# Fitting a nanobody to a helical face of CssR

The surface this nanobody covers on the bacterial transcriptional regulatory protein CssR is mostly helical, with aromatic and aliphatic side chains in the middle, charged ones at either end and a short loop alongside. All structures and binding effects described here are computed, not measured.

Target sequence: MDVFNRPDGVEDSKKTANPSESENNTILVAEDNKETSYFIKVVLEKSGYKVMISADGEDAIKRFMGNKDKIRLLILDVMMPGKNGKEVYDEIVKMSPDIKVIFVSGFTADIIHEEEICKEGQGYLKKPFLAKDLIGKVKEITGE

Starting nanobody: EVQLVESGGGLVQAGGSLRLSCVASGIDLSDNLSAWYRQPPGNERDWVATIYDDVAYYADSVKGRFTVSRDNAKNTLYLQMNSLEPEDTATYYCWDNDNNIWGQGTLVTVSS

Modelled complex:
Amino acid sequence: MDVFNRPDGVEDSKKTANPSESENNTILVAEDNKETSYFIKVVLEKSGYKVMISADGEDAIKRFMGNKDKIRLLILDVMMPGKNGKEVYDEIVKMSPDIKVIFVSGFTADIIHEEEICKEGQGYLKKPFLAKDLIGKVKEITGE
Amino acid sequence: EVQLVESGGGLVQAGGSLRLSCVASGIDLSDNLSAWYRQPPGNERDWVATIYDDVAYYADSVKGRFTVSRDNAKNTLYLQMNSLEPEDTATYYCWDNDNNIWGQGTLVTVSS
Repeated sequence: MDVFNRPDGVEDSKKTANPSESENNTILVAEDNKETSYFIKVVLEKSGYKVMISADGEDAIKRFMGNKDKIRLLILDVMMPGKNGKEVYDEIVKMSPDIKVIFVSGFTADIIHEEEICKEGQGYLKKPFLAKDLIGKVKEITGE
Repeated sequence: EVQLVESGGGLVQAGGSLRLSCVASGIDLSDNLSAWYRQPPGNERDWVATIYDDVAYYADSVKGRFTVSRDNAKNTLYLQMNSLEPEDTATYYCWDNDNNIWGQGTLVTVSS
């Protein structure tokens, strides 16, 4: 009885998705290129992760703030209009110092040295990448 | 000897249709992530469509006109192209992500 105050109420009121897997299994992806964002989403969901997609850095920060208890990993395209992937990470890490990240880049491998990105909890993927490389990097960075 | 061989390209008038085929040898395409790309004359190669298992998705420029599919019994990836426009003129390539191999391409020319 207590679980239903008004069970016949129409509801789409639920503002929240069911967090049935409450175990921090969500990956937030910030990528404005649909080929890449759809690829990442399809591959990682088939591997059992929940995936949120943002097309720009401002939206990525907003989604993180609303879901930080669920988000285990960031996958950020380095080159996005407006706030780029490193700027997004720098803001998020102030709020969640333990957050893990994988940076994705198409043309900036020479500009973004792996040494500068390969701090603890950080990974790097150069586009285009294979599904196996994406899955392997995610497991490497998350410890599993 | 793993290879992908595209076919079905040719000359077609605007508004027409073509179906491209990509036959795989030496690998099984079932459940693989496979894609079509195209390279317009003098331009870079552009993504067209991807199929992974039973999920397909498309570049905005072809959505609603092109359909990617796979026939596992024939080990063949298809691209059905409808309502063709001159801007669809390109060499079309298939790619298999799991094995990281490309076909040699088939030329599609759409005339006005």

Residues are numbered sequentially along each chain, not by an antibody scheme. At the start, the binder's Y52 and Y57 in CDR2 cover the target's Y38, V42 and V43. Binder L33 in CDR1 and N97 in CDR3 meet target F39, while N97 and N100 lie against target L130. Binder D53 and D60 form salt bridges with target K46 and K34, respectively, and framework residues Y37 and W47 meet target E35.

Each trial makes replacements in the template, meaning the best design so far, and is judged against it.

## The loops over the central patch

Trial 1 combines D to N at position 53 with N to S at position 97, and the predicted interface is far worse than the template's. Binder D53 pairs with target K46, while N97 lies against target F39 and L130 and hydrogen-bonds to the backbone of A131. The replacements remove a charge and shorten a side chain. Either could matter, but the variant has no reliable pose to inspect.

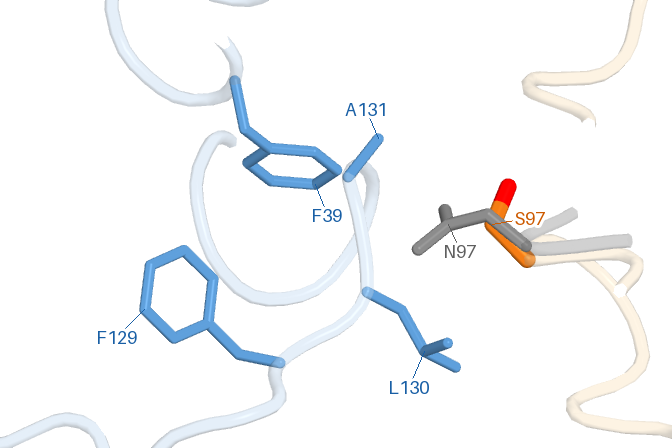
N to S at position 97 beside target F39, L130 and A131, with the old side chain gray, the new one orange and target residues blue. Here and below, any dashes link polar atoms that lie close in one sampled model; a bond that most other predictions lack is treated as absent in the text.

Trial 2 makes L to M at position 33 and Y to F at position 57. This variant is predicted to bind less strongly than the template. M33 still rests on target F39, and F57 keeps target Y38 and V42 while adding F39. The contacts do not explain the decline, which could come from methionine's flexibility or the missing tyrosine hydroxyl.

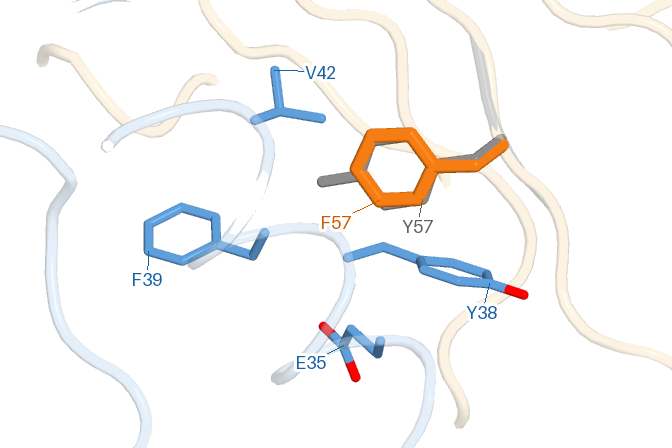
Y to F at position 57, with target E35, Y38, F39 and V42.

Trial 3 pairs Y to I at position 57 with N to L at position 97, which greatly hurts computed binding. No dependable pose emerges. Isoleucine lacks the flat ring that covers target Y38 and V42, and leucine has no side-chain group that can hydrogen-bond to target A131. Their separate effects are unknown.

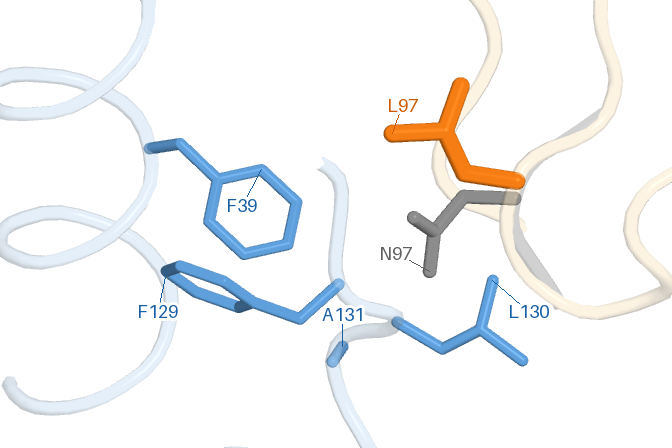
N to L at position 97, with target F39, L130 and A131.

## CDR1 and the CDR3 contact with A131

Trial 4 tests N to D at position 32, and modelled engagement of the target is reduced. Neither side chain holds a steady contact with CssR, so any effect of the added negative charge is probably indirect.

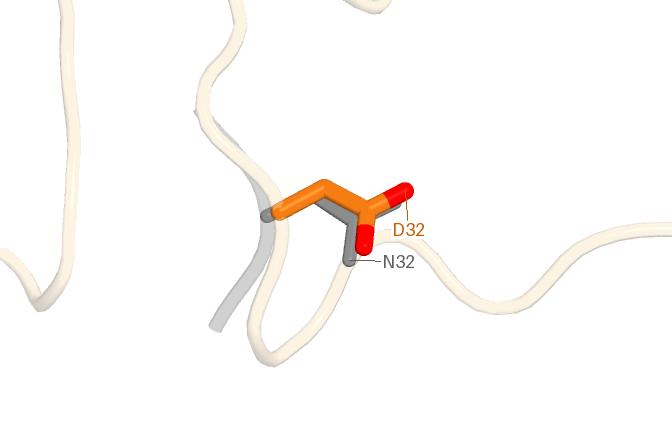
N to D at position 32, with no target residue near enough to be drawn.

Trial 5 applies N to S at position 97 alone, and the hold on the target should weaken sharply. The variant cannot be placed with confidence. Serine may be too short to lie against target F39 and L130 while reaching the A131 backbone. This replacement would be enough to account for trial 1, leaving the effect of neutralizing binder D53 unresolved.

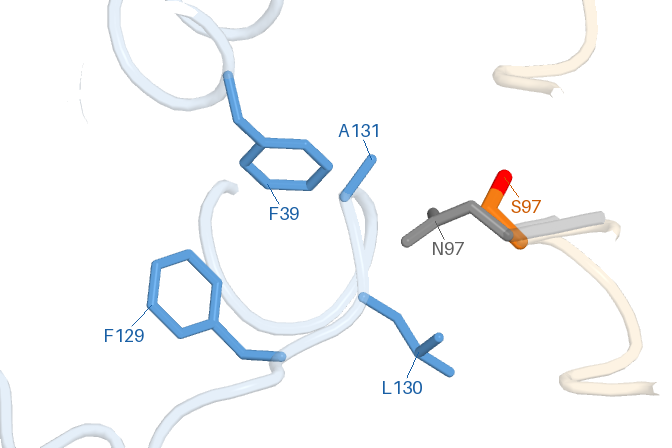
N to S at position 97, with target F39, F129, L130 and A131.

Trial 6 introduces S to L at position 34 of the binder, and the predicted interface is better than the template's. Neither serine nor leucine steadily touches the target. The larger, hydrophobic side chain may steady CDR1 beside binder L33, though this is only an inference. The variant becomes the template.

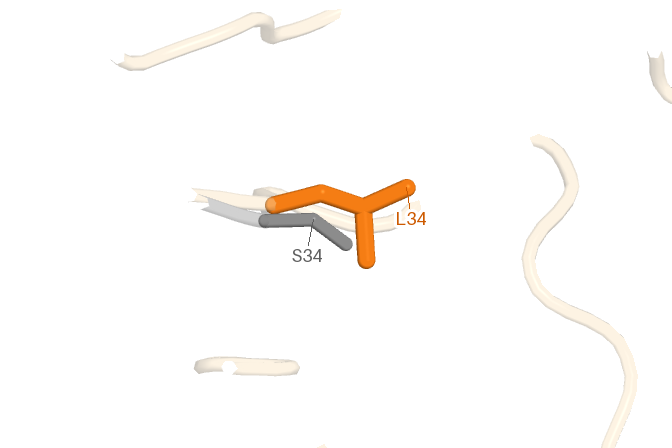
S to L at binder position 34, with no target residue within drawing range.

Trial 7 makes N to D at position 97, and the variant is expected to bind far less strongly than the template. Asparagine's contacts with target F39, L130 and A131 give way to an uncertain pose. Aspartate has nearly the same shape but carries a charge and lacks the amide hydrogen-bond donor, a difference this template apparently does not accommodate.

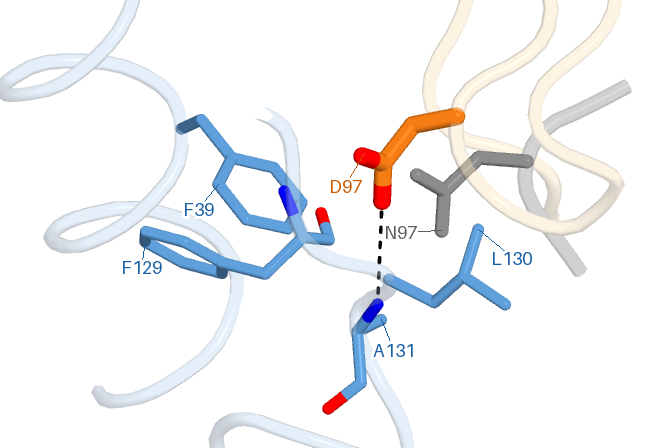
N to D at position 97, with target F39, L130 and A131.

Trial 8 joins N to D at position 32 with N to D at position 97, and computed binding suffers greatly. Binder N32 has no steady contact to lose, whereas N97 meets target F39, L130 and A131. The pose is again unreliable, consistent with trial 7, and the second aspartate offers no rescue.

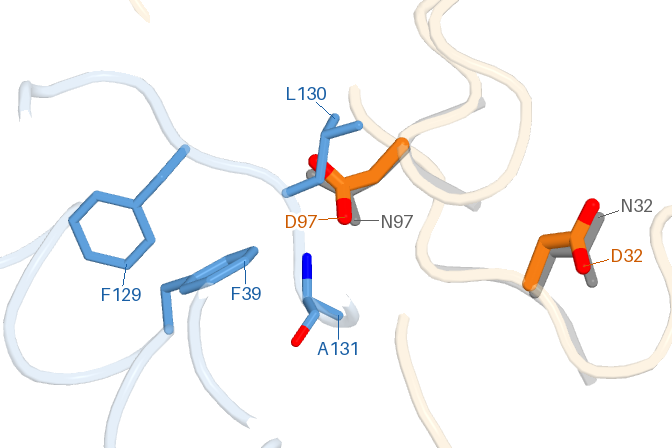
N to D at positions 97 and 32, with target F39, L130 and A131.

## The rim of the site, from K46 to the target loop

Trial 9 tests D to H at position 53 with N to R at position 100, and predicted engagement is lower than the template's. H53 only grazes target K46, whose salt bridge passes to binder D54, and binder V55 settles against target V42. R100 hydrogen-bonds to the backbone of target P128 in place of asparagine's contact with L130.

Meanwhile, binder W95 loses target L130, and N97 loses its packing against both F39 and L130. The new contacts at the rim seem a poor exchange for those in the center, though neither replacement can be singled out.

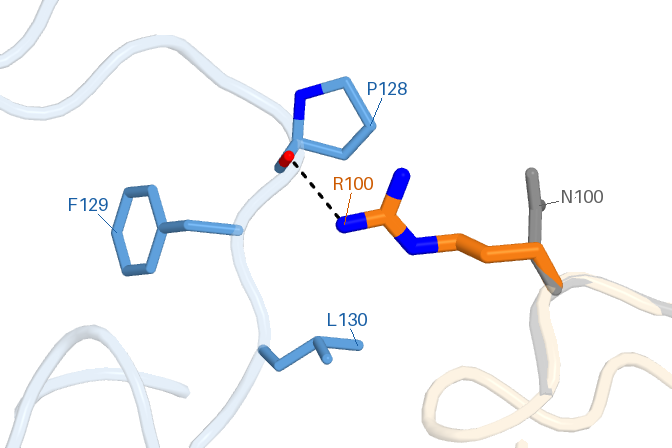
N to R at position 100, with target P128, F129 and L130.

Trial 10 applies V to A at position 55, after which the hold on the target should be much weaker. Valine just brushes target V42, and alanine makes no steady contact. Binder W47 gains target Y38, while Y57 loses the hydrogen bond it makes to the target's F39 backbone in the template. So large an effect from so light a contact suggests that valine also helps shape CDR2.

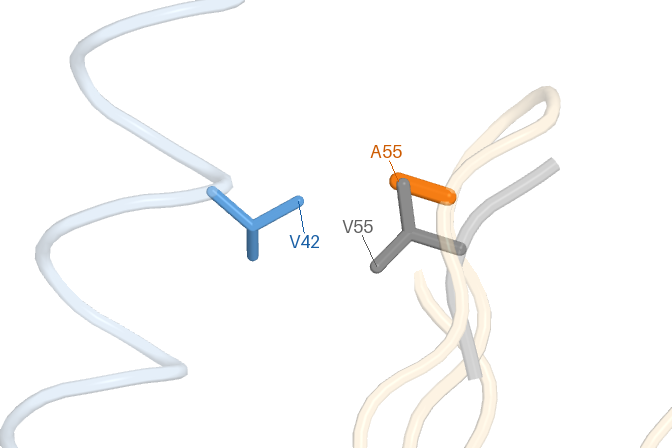
V to A at position 55, with target V42.

Trial 11 combines A to I at position 56 with N to D at position 97, and the modelled interface is better than the template's. Like alanine, I56 has no steady target contact. D97 keeps target F39, L130 and the hydrogen bond to the A131 backbone, and now packs against A131 too. Binder W47 gains target Y38, V55 sits firmly on V42 and W95 reaches F39, although Y57 gives up its hydrogen bond to the F39 backbone.

The only difference from trial 7 is I56, so the response to aspartate depends on a residue outside the contact surface. Isoleucine may adjust CDR2 so that the binder seats differently, letting the carboxylate accept a backbone hydrogen bond. I56 is not tested without D97, and both enter the template.

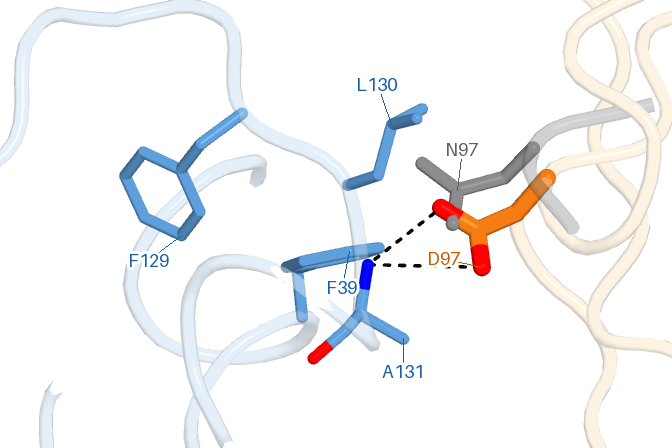
N to D at position 97, with target F39, F129, L130 and A131.

## The side chains around Y38 and F39

Trial 12 makes L to V at position 33 and Y to F at position 57. The variant is predicted to bind much less strongly than the template, and its pose is unresolved. Valine may fall short of target F39, which leucine reaches, and phenylalanine removes the hydroxyl from the ring lying on target Y38. As in trial 2, the two positions cannot be separated.

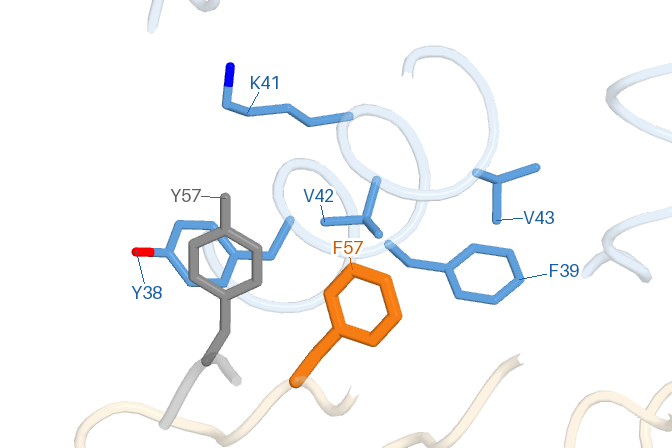
Y to F at position 57, with target Y38, F39 and V42.

Trial 13 tests L to F at position 33, which badly hurts computed binding. Leucine's contact with target F39 is replaced by no trustworthy pose. An aromatic partner might seem suitable for F39, but the bulkier, rigid ring probably does not fit the space that leucine fills.

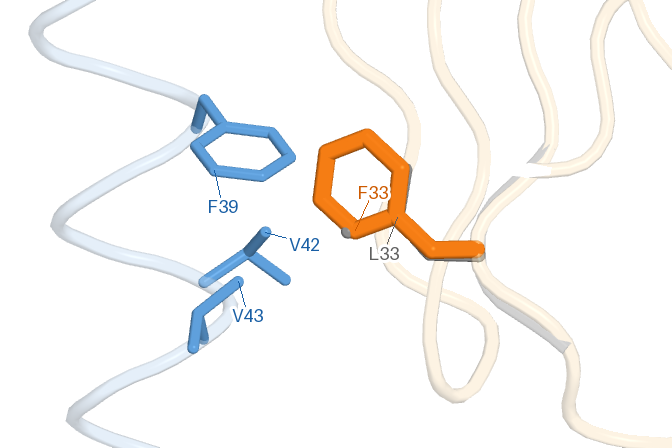
L to F at position 33, with target F39, V42 and V43.

Trial 14 pairs L to K at position 33 with D to L at position 97, and modelled engagement falls steeply. No credible pose is found. Lysine would bring a charge to the hydrophobic target F39, while leucine would remove the polar group facing the target's A131 backbone. Either mismatch could be responsible.

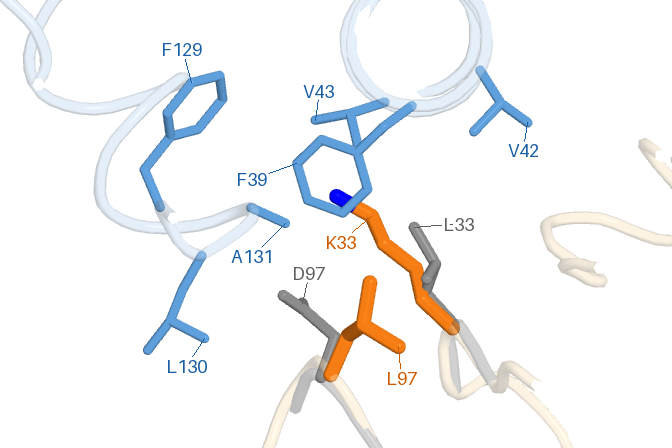
D to L at position 97 and L to K at position 33, with target F39, V42, L130 and A131.

Trial 15 applies L to I at position 29 and D to N at position 97, and the hold on the target should weaken. Position 29 makes no steady contact in either form. N97 retains target F39, L130 and the backbone hydrogen bond, but no longer packs against A131. Binder Y57 regains target V42 and its hydrogen bond to the F39 backbone, while W95 loses F39. This partly undoes the rearrangement of trial 11 and suggests that D97 contributes, although I29 may also play a part.

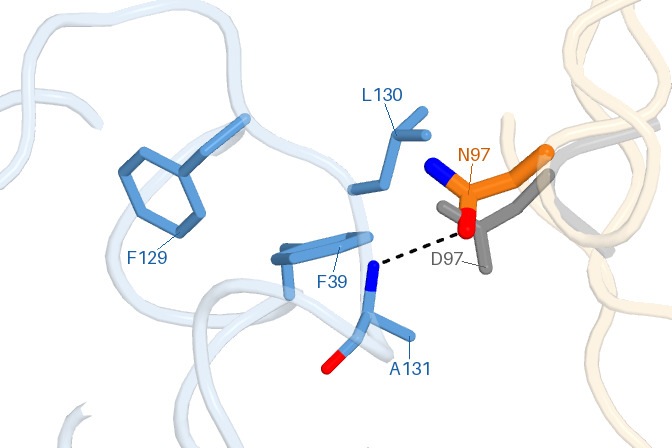
D to N at position 97, with target F39, L130 and A131.

## The whole interface

The best design is that of trial 11, carrying S to L at position 34, A to I at position 56 and N to D at position 97. Its interface is confidently modelled, and it is predicted to bind far better than the starting nanobody.

Final nanobody: EVQLVESGGGLVQAGGSLRLSCVASGIDLSDNLLAWYRQPPGNERDWVATIYDDVIYYADSVKGRFTVSRDNAKNTLYLQMNSLEPEDTATYYCWDDDNNIWGQGTLVTVSS

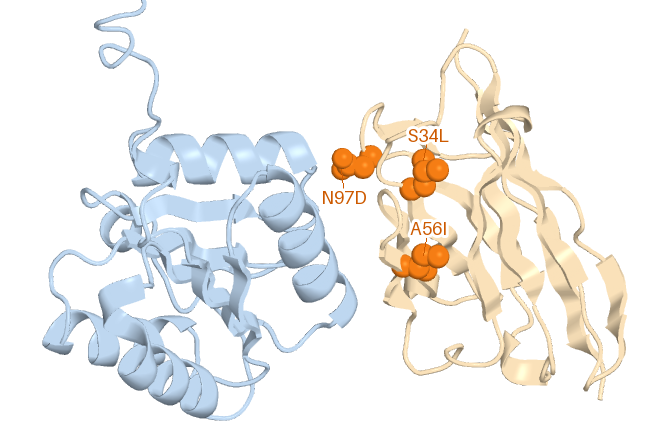
The final complex, with the target pale blue, the binder pale orange and the side chains that differ from the start as orange spheres.

The predictions favor close packing around target F39 and L130, supplied by binder L33, W95, D97 and N100. Position 33 does best with leucine. Position 97 suits a compact polar side chain that can hydrogen-bond to the target's A131 backbone, with aspartate favored only in the company of I56. Along the helix, binder W47, Y52, V55 and Y57 provide aromatic and aliphatic cover for target Y38 and V42. Binder Y37 hydrogen-bonds to target E35, and the acidic D53 and D60 pair with target K46 and K34, though these polar contacts are not tested in isolation.

Away from direct contact, the predictions favor larger hydrophobic side chains at binder positions 34 and 56, the latter alongside D97. They argue against phenylalanine at 33, serine at 97, alanine at 55 and aspartate at 32, and against gaining contacts at the rim at the expense of packing on target F39 and L130.